Mutating a minibinder against a YchJ family protein

The target, a YchJ family metal-binding protein from Thermithiobacillus: MNATADSPSALFRARFAAFKAGDTDFIWRTYSRGNAFYREYPNPADFRADYGAMLVKGVAVEEILEAREPARFAAARALLPDPDEPAEARGLLVYALVYQVGWHKEYHHELGLFLRQAGHWGFHSSVSTPTRRYRPGTPLKPVVFGGLRFGGAA

The starting minibinder, 87 residues long: SLLELFDSVRKKFEKIRDIKKLSVLEKVMYFQRLNKIRIEIESVNISEELRERILSTLKKVFEAFSEADKEKLNYYFDELRELIKEA

Here is the predicted structure of the unmutated complex.
Amino acid sequence: MNATADSPSALFRARFAAFKAGDTDFIWRTYSRGNAFYREYPNPADFRADYGAMLVKGVAVEEILEAREPARFAAARALLPDPDEPAEARGLLVYALVYQVGWHKEYHHELGLFLRQAGHWGFHSSVSTPTRRYRPGTPLKPVVFGGLRFGGAA
Amino acid sequence: SLLELFDSVRKKFEKIRDIKKLSVLEKVMYFQRLNKIRIEIESVNISEELRERILSTLKKVFEAFSEADKEKLNYYFDELRELIKEA
């Protein structure tokens, strides 16, 4: 029943693996409570039916820790949709994704907000920006969201 | 029908408040919906000329969505619909 991770980073990795494997039940279960996703897919069978083949690779992850950088955390959180949704805890990650659906392949950096609600982490909201093609396995290159700089920790 | 599929997919896109605020994984689902149109176009019995025109226009829909350009997206959705009506 509970395959949820102990941290936002662990949840991201588990959801990423689920997208690669087509484990739509796990993806469906791991959105935040009240997420707009559930208005579109109140029935997980409909989500499963819409889910299509894709190629997905995740390239890098940087977690922003509130205890270590409280002002930066607060500023980054304010950039996200619905940033004040009630939660026991909040997590912020910056990551790069590449995916391909049919003809279309894209590279993105994403700043993602994860919420802990009723003891479980879920994906809540994000902002993303297209990025130039880059090599998998290299450190996350610098990216800017709302004037805030992330990545480039070499 | 192809037109019914197209209209169903387009209605999903019309609900998007701000394309730039979609998560990457949300964007993937929308690309998958567009890809369903591509798969159907590949299977219907139409001339190769019409098929090529439809697929070329559909590629522009993909590109407009990728660019988060709502005006261009609507333009190419309109163009695509007119071509699909010929099928």

The site spans helices, strands and loops of the target and is rich in aromatic residues, including Phe19, Phe47, Tyr51, Tyr99 and Trp103. The target's Glu40, Asp50, Glu106 and Glu110 add negative charge. The binder lays its second helix across this surface, while its third helix meets the loop bearing target Trp103.

All structures and outcomes here are computed, not measured: each effect comes from comparing predicted interfaces. Every trial mutates the baseline, the best design so far, and is judged against it.

Trial 1. Gln32→Tyr + Asn35→Asp changes two second-helix residues that touch target Val101; Gln32 also hydrogen-bonds to the backbone of target Gly52. Predicted affinity is higher, and this design becomes the baseline. Tyr32 rests against target Gly52 without the hydrogen bond, and Asp35 stays on target Val101. The ring may bury more surface, but neither mutation can be credited separately.

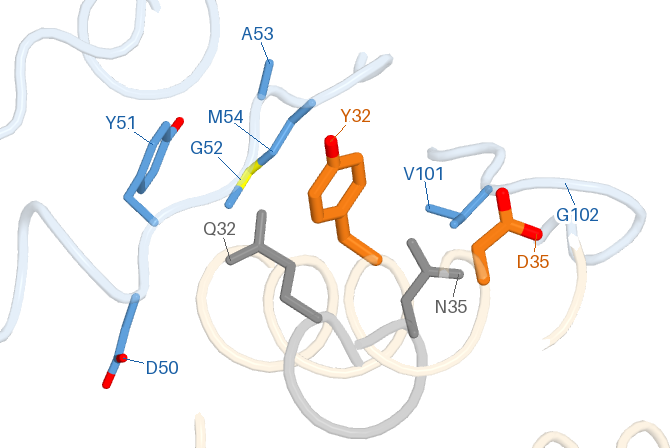
Gln32→Tyr + Asn35→Asp near target Gly52 and Val101, with old side chains gray, new ones orange and target residues blue. Only one of the repeated predictions is pictured each time, with dashes for its possible hydrogen bonds; only those that persist from model to model count as bonds in the text.

Trial 2. In Lys15→Glu + Ser23→Thr + Glu26→Asp, the first-helix lysine has no steady partner, the loop serine touches target Phe123, and the second-helix glutamate hydrogen-bonds to target Tyr31. The variant is expected to be a weaker binder. Thr23 keeps its contact, but Asp26 scarcely reaches the tyrosine, and binder Lys12 loses its salt bridge to target Asp50. Glu15 lies near target Glu40, so repulsion may contribute.

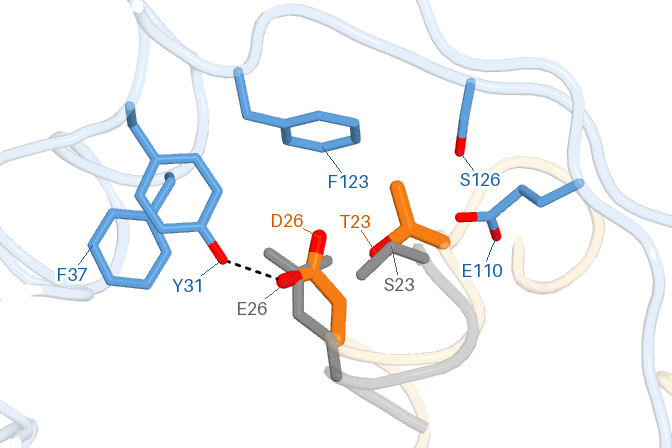
Ser23→Thr + Glu26→Asp beside target Tyr31 and Phe123.

Trial 3. Val24→Tyr + Lys59→Phe + Ser66→Trp introduces three aromatics. Val24, early in the second helix, sits among target Leu97, Tyr99, His108 and Glu110; on the third helix, Lys59 touches target Trp103 and Ser66 hydrogen-bonds to target Glu106. Predicted affinity is far lower. The binder cannot be placed reliably, so its new contacts are unknown. Crowding at the enclosed position 24 is one plausible cause.

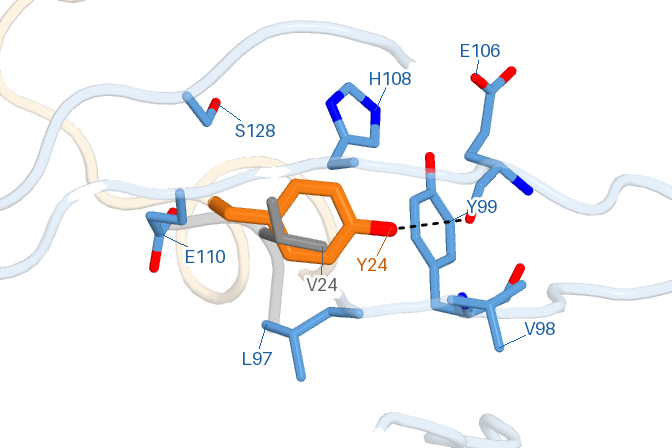
Val24→Tyr with target Leu97, Tyr99, His108 and Glu110.

Trial 4. Phe31→Trp + Lys59→Gly enlarges a second-helix ring lying on target Tyr99, Val101 and His104, and removes a side chain from beside target Trp103. The pair is predicted to diminish binding. Trp31 also reaches target Glu106 and binder Tyr32 gains contacts, but Gly59 only grazes target Trp103. Lost packing and glycine's poor helix propensity may outweigh the gains.

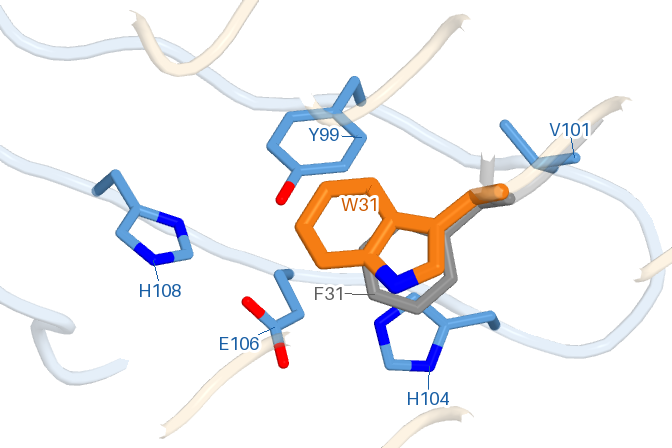
Phe31→Trp against target Tyr99, Val101, His104 and Glu106.

Trial 5. Arg33→Lys + Arg38→Lys replaces two second-helix arginines, the first salt-bridged to target Asp50 and the second resting on target Trp103. Predicted affinity falls. Both lysines preserve those interactions, and Lys33 adds a hydrogen bond to target Tyr41, so the contacts do not explain the result.

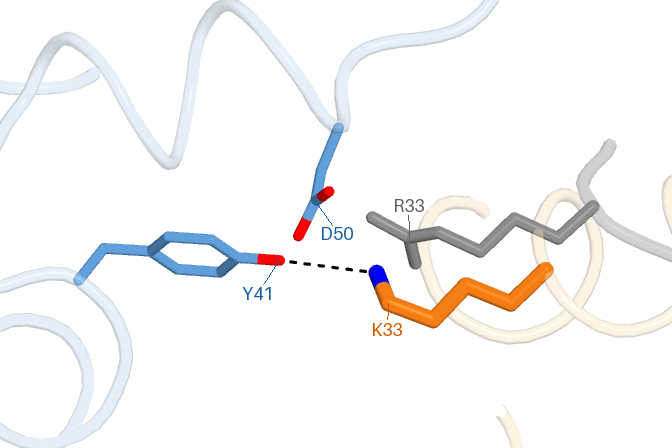
Arg33→Lys with target Tyr41 and Asp50.

Trial 6. Glu26→Phe + Lys59→Leu puts hydrophobic groups where charged residues meet target Tyr31 and Trp103, respectively. A weaker binder is expected. Phe26 now touches target Phe37, Glu40, Tyr41 and Phe47, while Leu59 stays on the tryptophan. The added packing may not repay the lost hydrogen bond to target Tyr31.

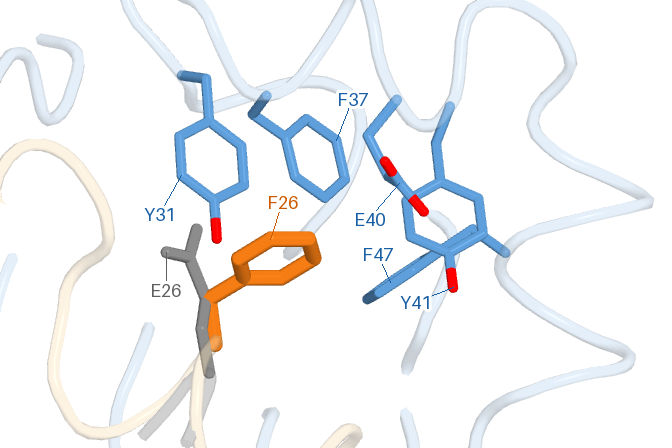
Glu26→Phe among target Tyr31, Phe37, Glu40, Tyr41 and Phe47.

Trial 7. Arg17→Lys + Met29→Leu alters a loop arginine near the like-charged target Arg39 and a second-helix methionine touching target Phe47, Tyr51 and Met54. Predicted affinity is lower. Lys17 has no steady partner, and Leu29 keeps the aromatic contacts but misses target Met54. Methionine's longer, flexible chain probably fills this hydrophobic patch better.

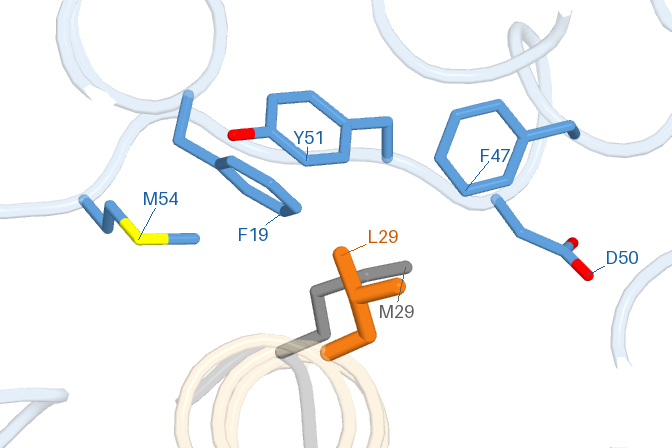
Met29→Leu beside target Phe19, Phe47, Tyr51 and Met54.

Trial 8. Phe31→Tyr + Leu58→Met adds a hydroxyl to the ring on target Tyr99, Val101 and His104, and replaces a third-helix leucine touching target Trp103. Together they are predicted to diminish binding. The binder's new tyrosine keeps the same neighbours, whereas Met58 makes no steady contact, which suggests that the cost lies in reduced packing around the tryptophan.

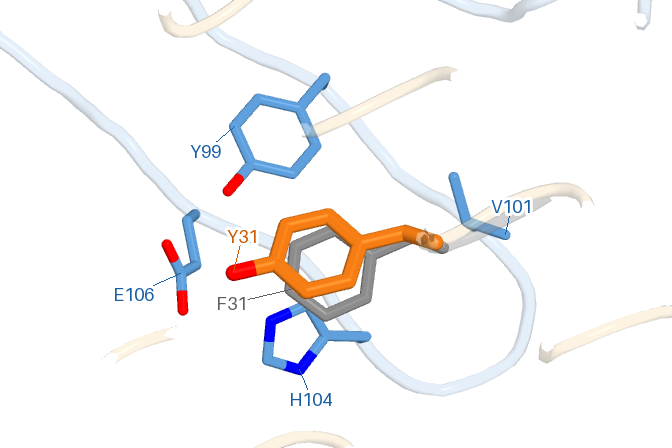
Phe31→Tyr with target Tyr99, Val101 and His104.

Trial 9. Ser23→Arg + Asp35→Tyr enlarges two small residues that touch target Phe123 and Val101, respectively. The design is expected to be a much weaker binder. Arg23 trades its contact for hydrogen bonds to target Asn35 and the backbone of target His124, while Tyr35 covers target Val101 and Gly102. These contacts do not account for so large a drop, though the bulk may be hard to accommodate.

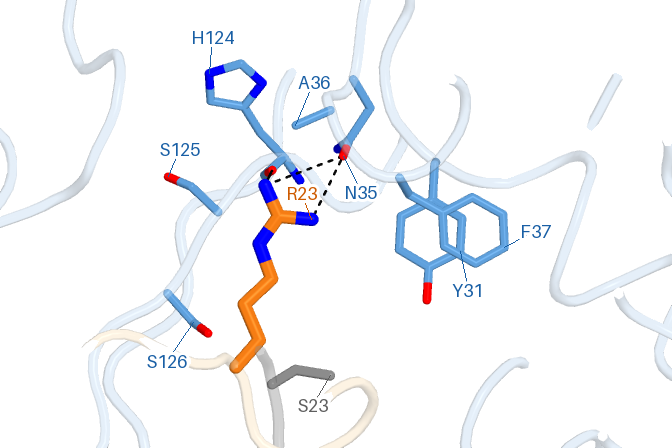
Ser23→Arg near target Asn35 and His124.

Trial 10. Val28→Ile + Lys59→Arg makes conservative changes to a second-helix valine on target Met54 and Tyr99 and to the lysine on target Trp103. Predicted affinity drops below the baseline's. Both replacements keep the same partners, leaving no evident cause; the space at position 28 may simply fit valine better.

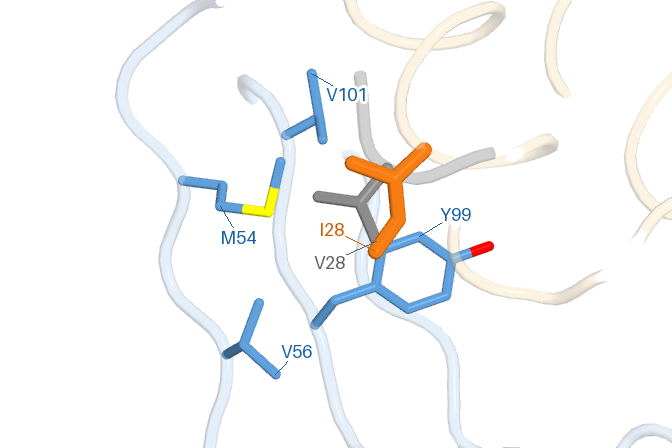
Val28→Ile among target Met54, Val56, Tyr99 and Val101.

Trial 11. Val24→Ala + Arg33→Leu trims the valine lying against the target's strands, whose backbone hydrogen-bonds to target Glu110, and removes the arginine paired with target Asp50. The combination is predicted to boost binding and becomes the baseline. Ala24 keeps that backbone bond and adds one to target Tyr99, Leu33 and Tyr32 settle against target Tyr51, and Val28 reaches target Phe19. A smaller residue at 24 may let the helix seat more closely, although the trial does not separate the mutations.

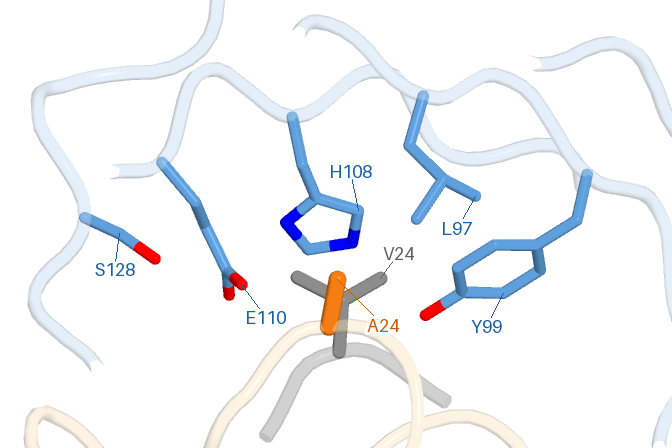
Val24→Ala facing target Leu97, Tyr99, His108 and Glu110.

Trial 12. Phe31→Tyr + Phe62→Gln makes two positions more polar. Phe31 lies on target Tyr99, Val101, His104 and Glu106, and the third-helix Phe62 on target Trp103 and His104. Predicted affinity is essentially unchanged, so the baseline stands. Both new residues retain their packing partners and hydrogen-bond to target His104, and the tyrosine also bonds to target Glu106. These bonds may only repay the cost of taking polar groups out of water.

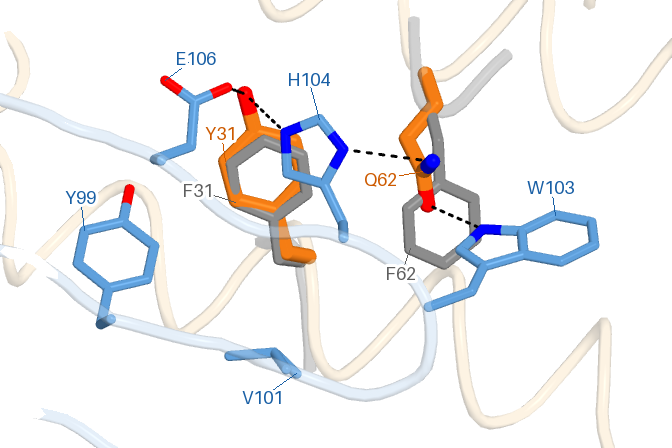
Phe31→Tyr + Phe62→Gln around target Trp103, His104 and Glu106.

Trial 13. Lys15→Glu + Lys27→Glu reverses two charges, one just brushing target Glu40 and the other, on the second helix, lying against target His108. This is expected to give a weaker binder. Glu27 hydrogen-bonds to target Tyr99 and His108, but Ala24 loses its backbone bond to that tyrosine. The new glutamates also approach target Glu40 and Glu106, making repulsion a likely factor.

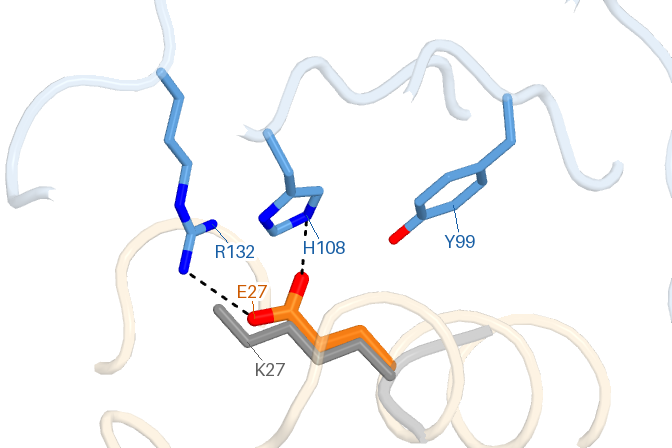
Lys27→Glu beside target Tyr99, His108 and Arg132.

Trial 14. Phe31→Tyr + Leu55→Met + Lys59→Arg changes the ring beside target His104 and Glu106, a third-helix leucine without a steady partner, and the lysine on target Trp103. Predicted binding stays about level, and the baseline is kept. The tyrosine again hydrogen-bonds to target His104 and Glu106, Met55 finds no partner, and Arg59 stays on the tryptophan. Tyrosine at 31 and arginine at 59 thus seem tolerated, pointing to their companion mutations in trials 8 and 10.

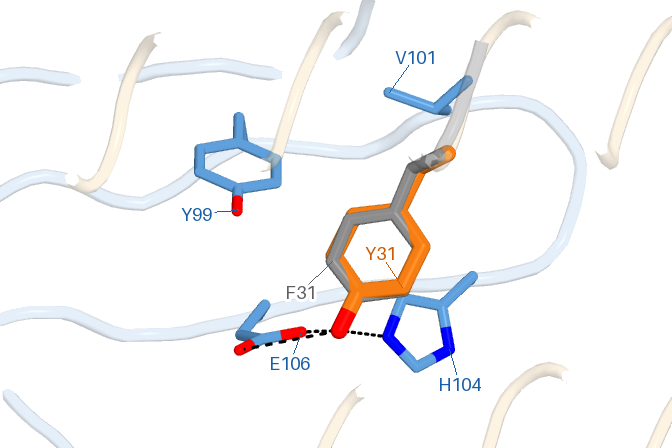
Phe31→Tyr against target Tyr99, Val101, His104 and Glu106.

Trial 15. Glu26→Asp + Arg38→Ala + Leu83→Val shortens three side chains. In this baseline Glu26 only skims target Tyr31, Arg38 rests on target Trp103, and the fourth-helix Leu83 has no steady target contact. The variant is expected to be a stronger binder and becomes the baseline. Asp26 hydrogen-bonds to the tyrosine, Ala38 still touches the tryptophan, and Val83 stays out of contact. The regained bond may help, but Asp26 did not form it in trial 2, so any benefit appears to depend on context.

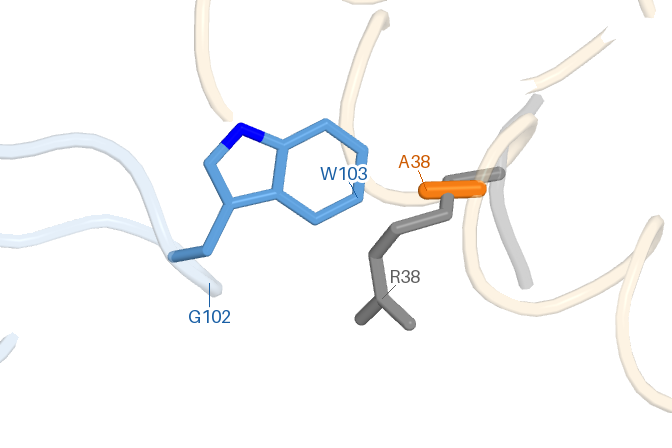
Arg38→Ala next to target Gly102 and Trp103.

Trial 16. Ala24→Val + Leu25→Glu replaces the alanine whose backbone bonds to target Tyr99 and Glu110, and the adjacent leucine nestled among target Arg15, Phe16, Phe19 and Leu97. Predicted affinity is lower. Glu25 forms a salt bridge with target Arg15 and hydrogen-bonds to target Tyr31 in place of Asp26, while Val24 lacks the bond to target Tyr99. Both the lost bonds and a charge in largely hydrophobic surroundings are plausible costs.

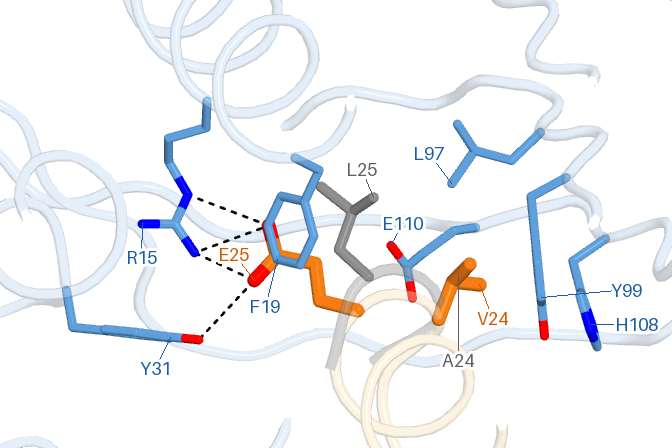
Ala24→Val + Leu25→Glu among target Arg15, Phe19, Tyr31 and Tyr99.

Trial 17. Tyr32→Phe + Leu33→Arg removes the hydroxyl from a ring on target Tyr51, Ala53 and Met54, and restores arginine where leucine touches target Tyr51. Predicted affinity is about the same, and neither mutation is kept. Phe32 has the same partners, while Arg33 pairs with target Asp50 and hydrogen-bonds to target Tyr41 and Tyr51. Binder Lys12 and Met29 lose touch with target Asp50 and Met54, respectively, perhaps offsetting this. The result hints that the hydroxyl is dispensable and that Ala24 mattered more than Leu33 in trial 11.

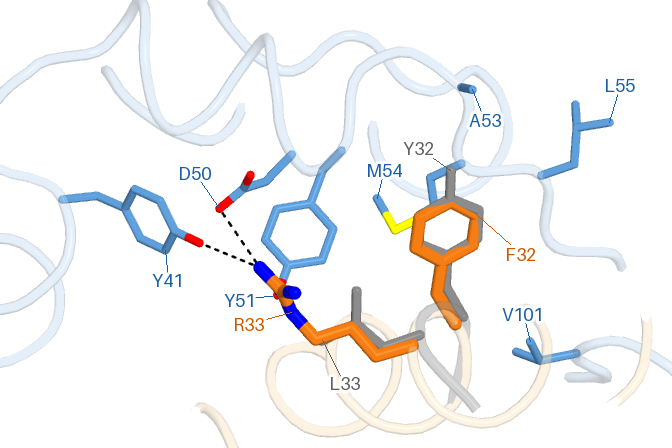
Tyr32→Phe + Leu33→Arg with target Tyr41, Asp50, Tyr51, Ala53 and Met54.

The best design is that of trial 15, with a predicted affinity far higher than the starting design's. It carries Val24→Ala + Glu26→Asp + Gln32→Tyr + Arg33→Leu + Asn35→Asp + Arg38→Ala + Leu83→Val.

Its sequence: SLLELFDSVRKKFEKIRDIKKLSALDKVMYFYLLDKIAIEIESVNISEELRERILSTLKKVFEAFSEADKEKLNYYFDELREVIKEA

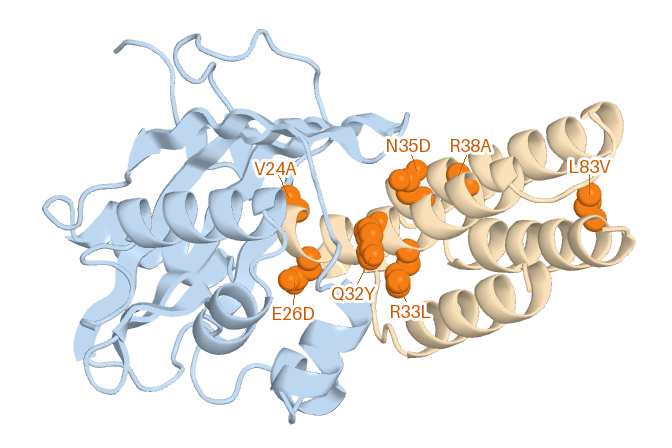
The whole final complex, with the target pale blue, the binder pale orange and side chains that differ from the start as orange spheres.

Because mutations always came in groups, preferences at single positions are inferences. The predictions favor an interface carried by the binder's second helix. A small residue suits position 24, where the backbone bonds to target Tyr99 and Glu110. Leu25, Val28 and Met29 supply hydrophobic packing around target Phe19, and a hydrogen-bonding residue such as Asp26 meets target Tyr31. Phenylalanine or tyrosine serves at both 31 and 32, and leucine or arginine at 33. Compact residues fit at 23 and 35. Ala38 and the third helix's Leu55, Lys59 and Phe62 surround target Trp103, while Ser66 bonds to target Glu106.

The predictions disfavor designs with bulky residues at binder positions 23, 24 or 35, a charge at 25, glutamates at 15 or 27 near the target's acids, or less packing around target Trp103. Extra side-chain hydrogen bonds and salt bridges often bring no predicted gain, so a close fit along the second helix appears to be the better guide.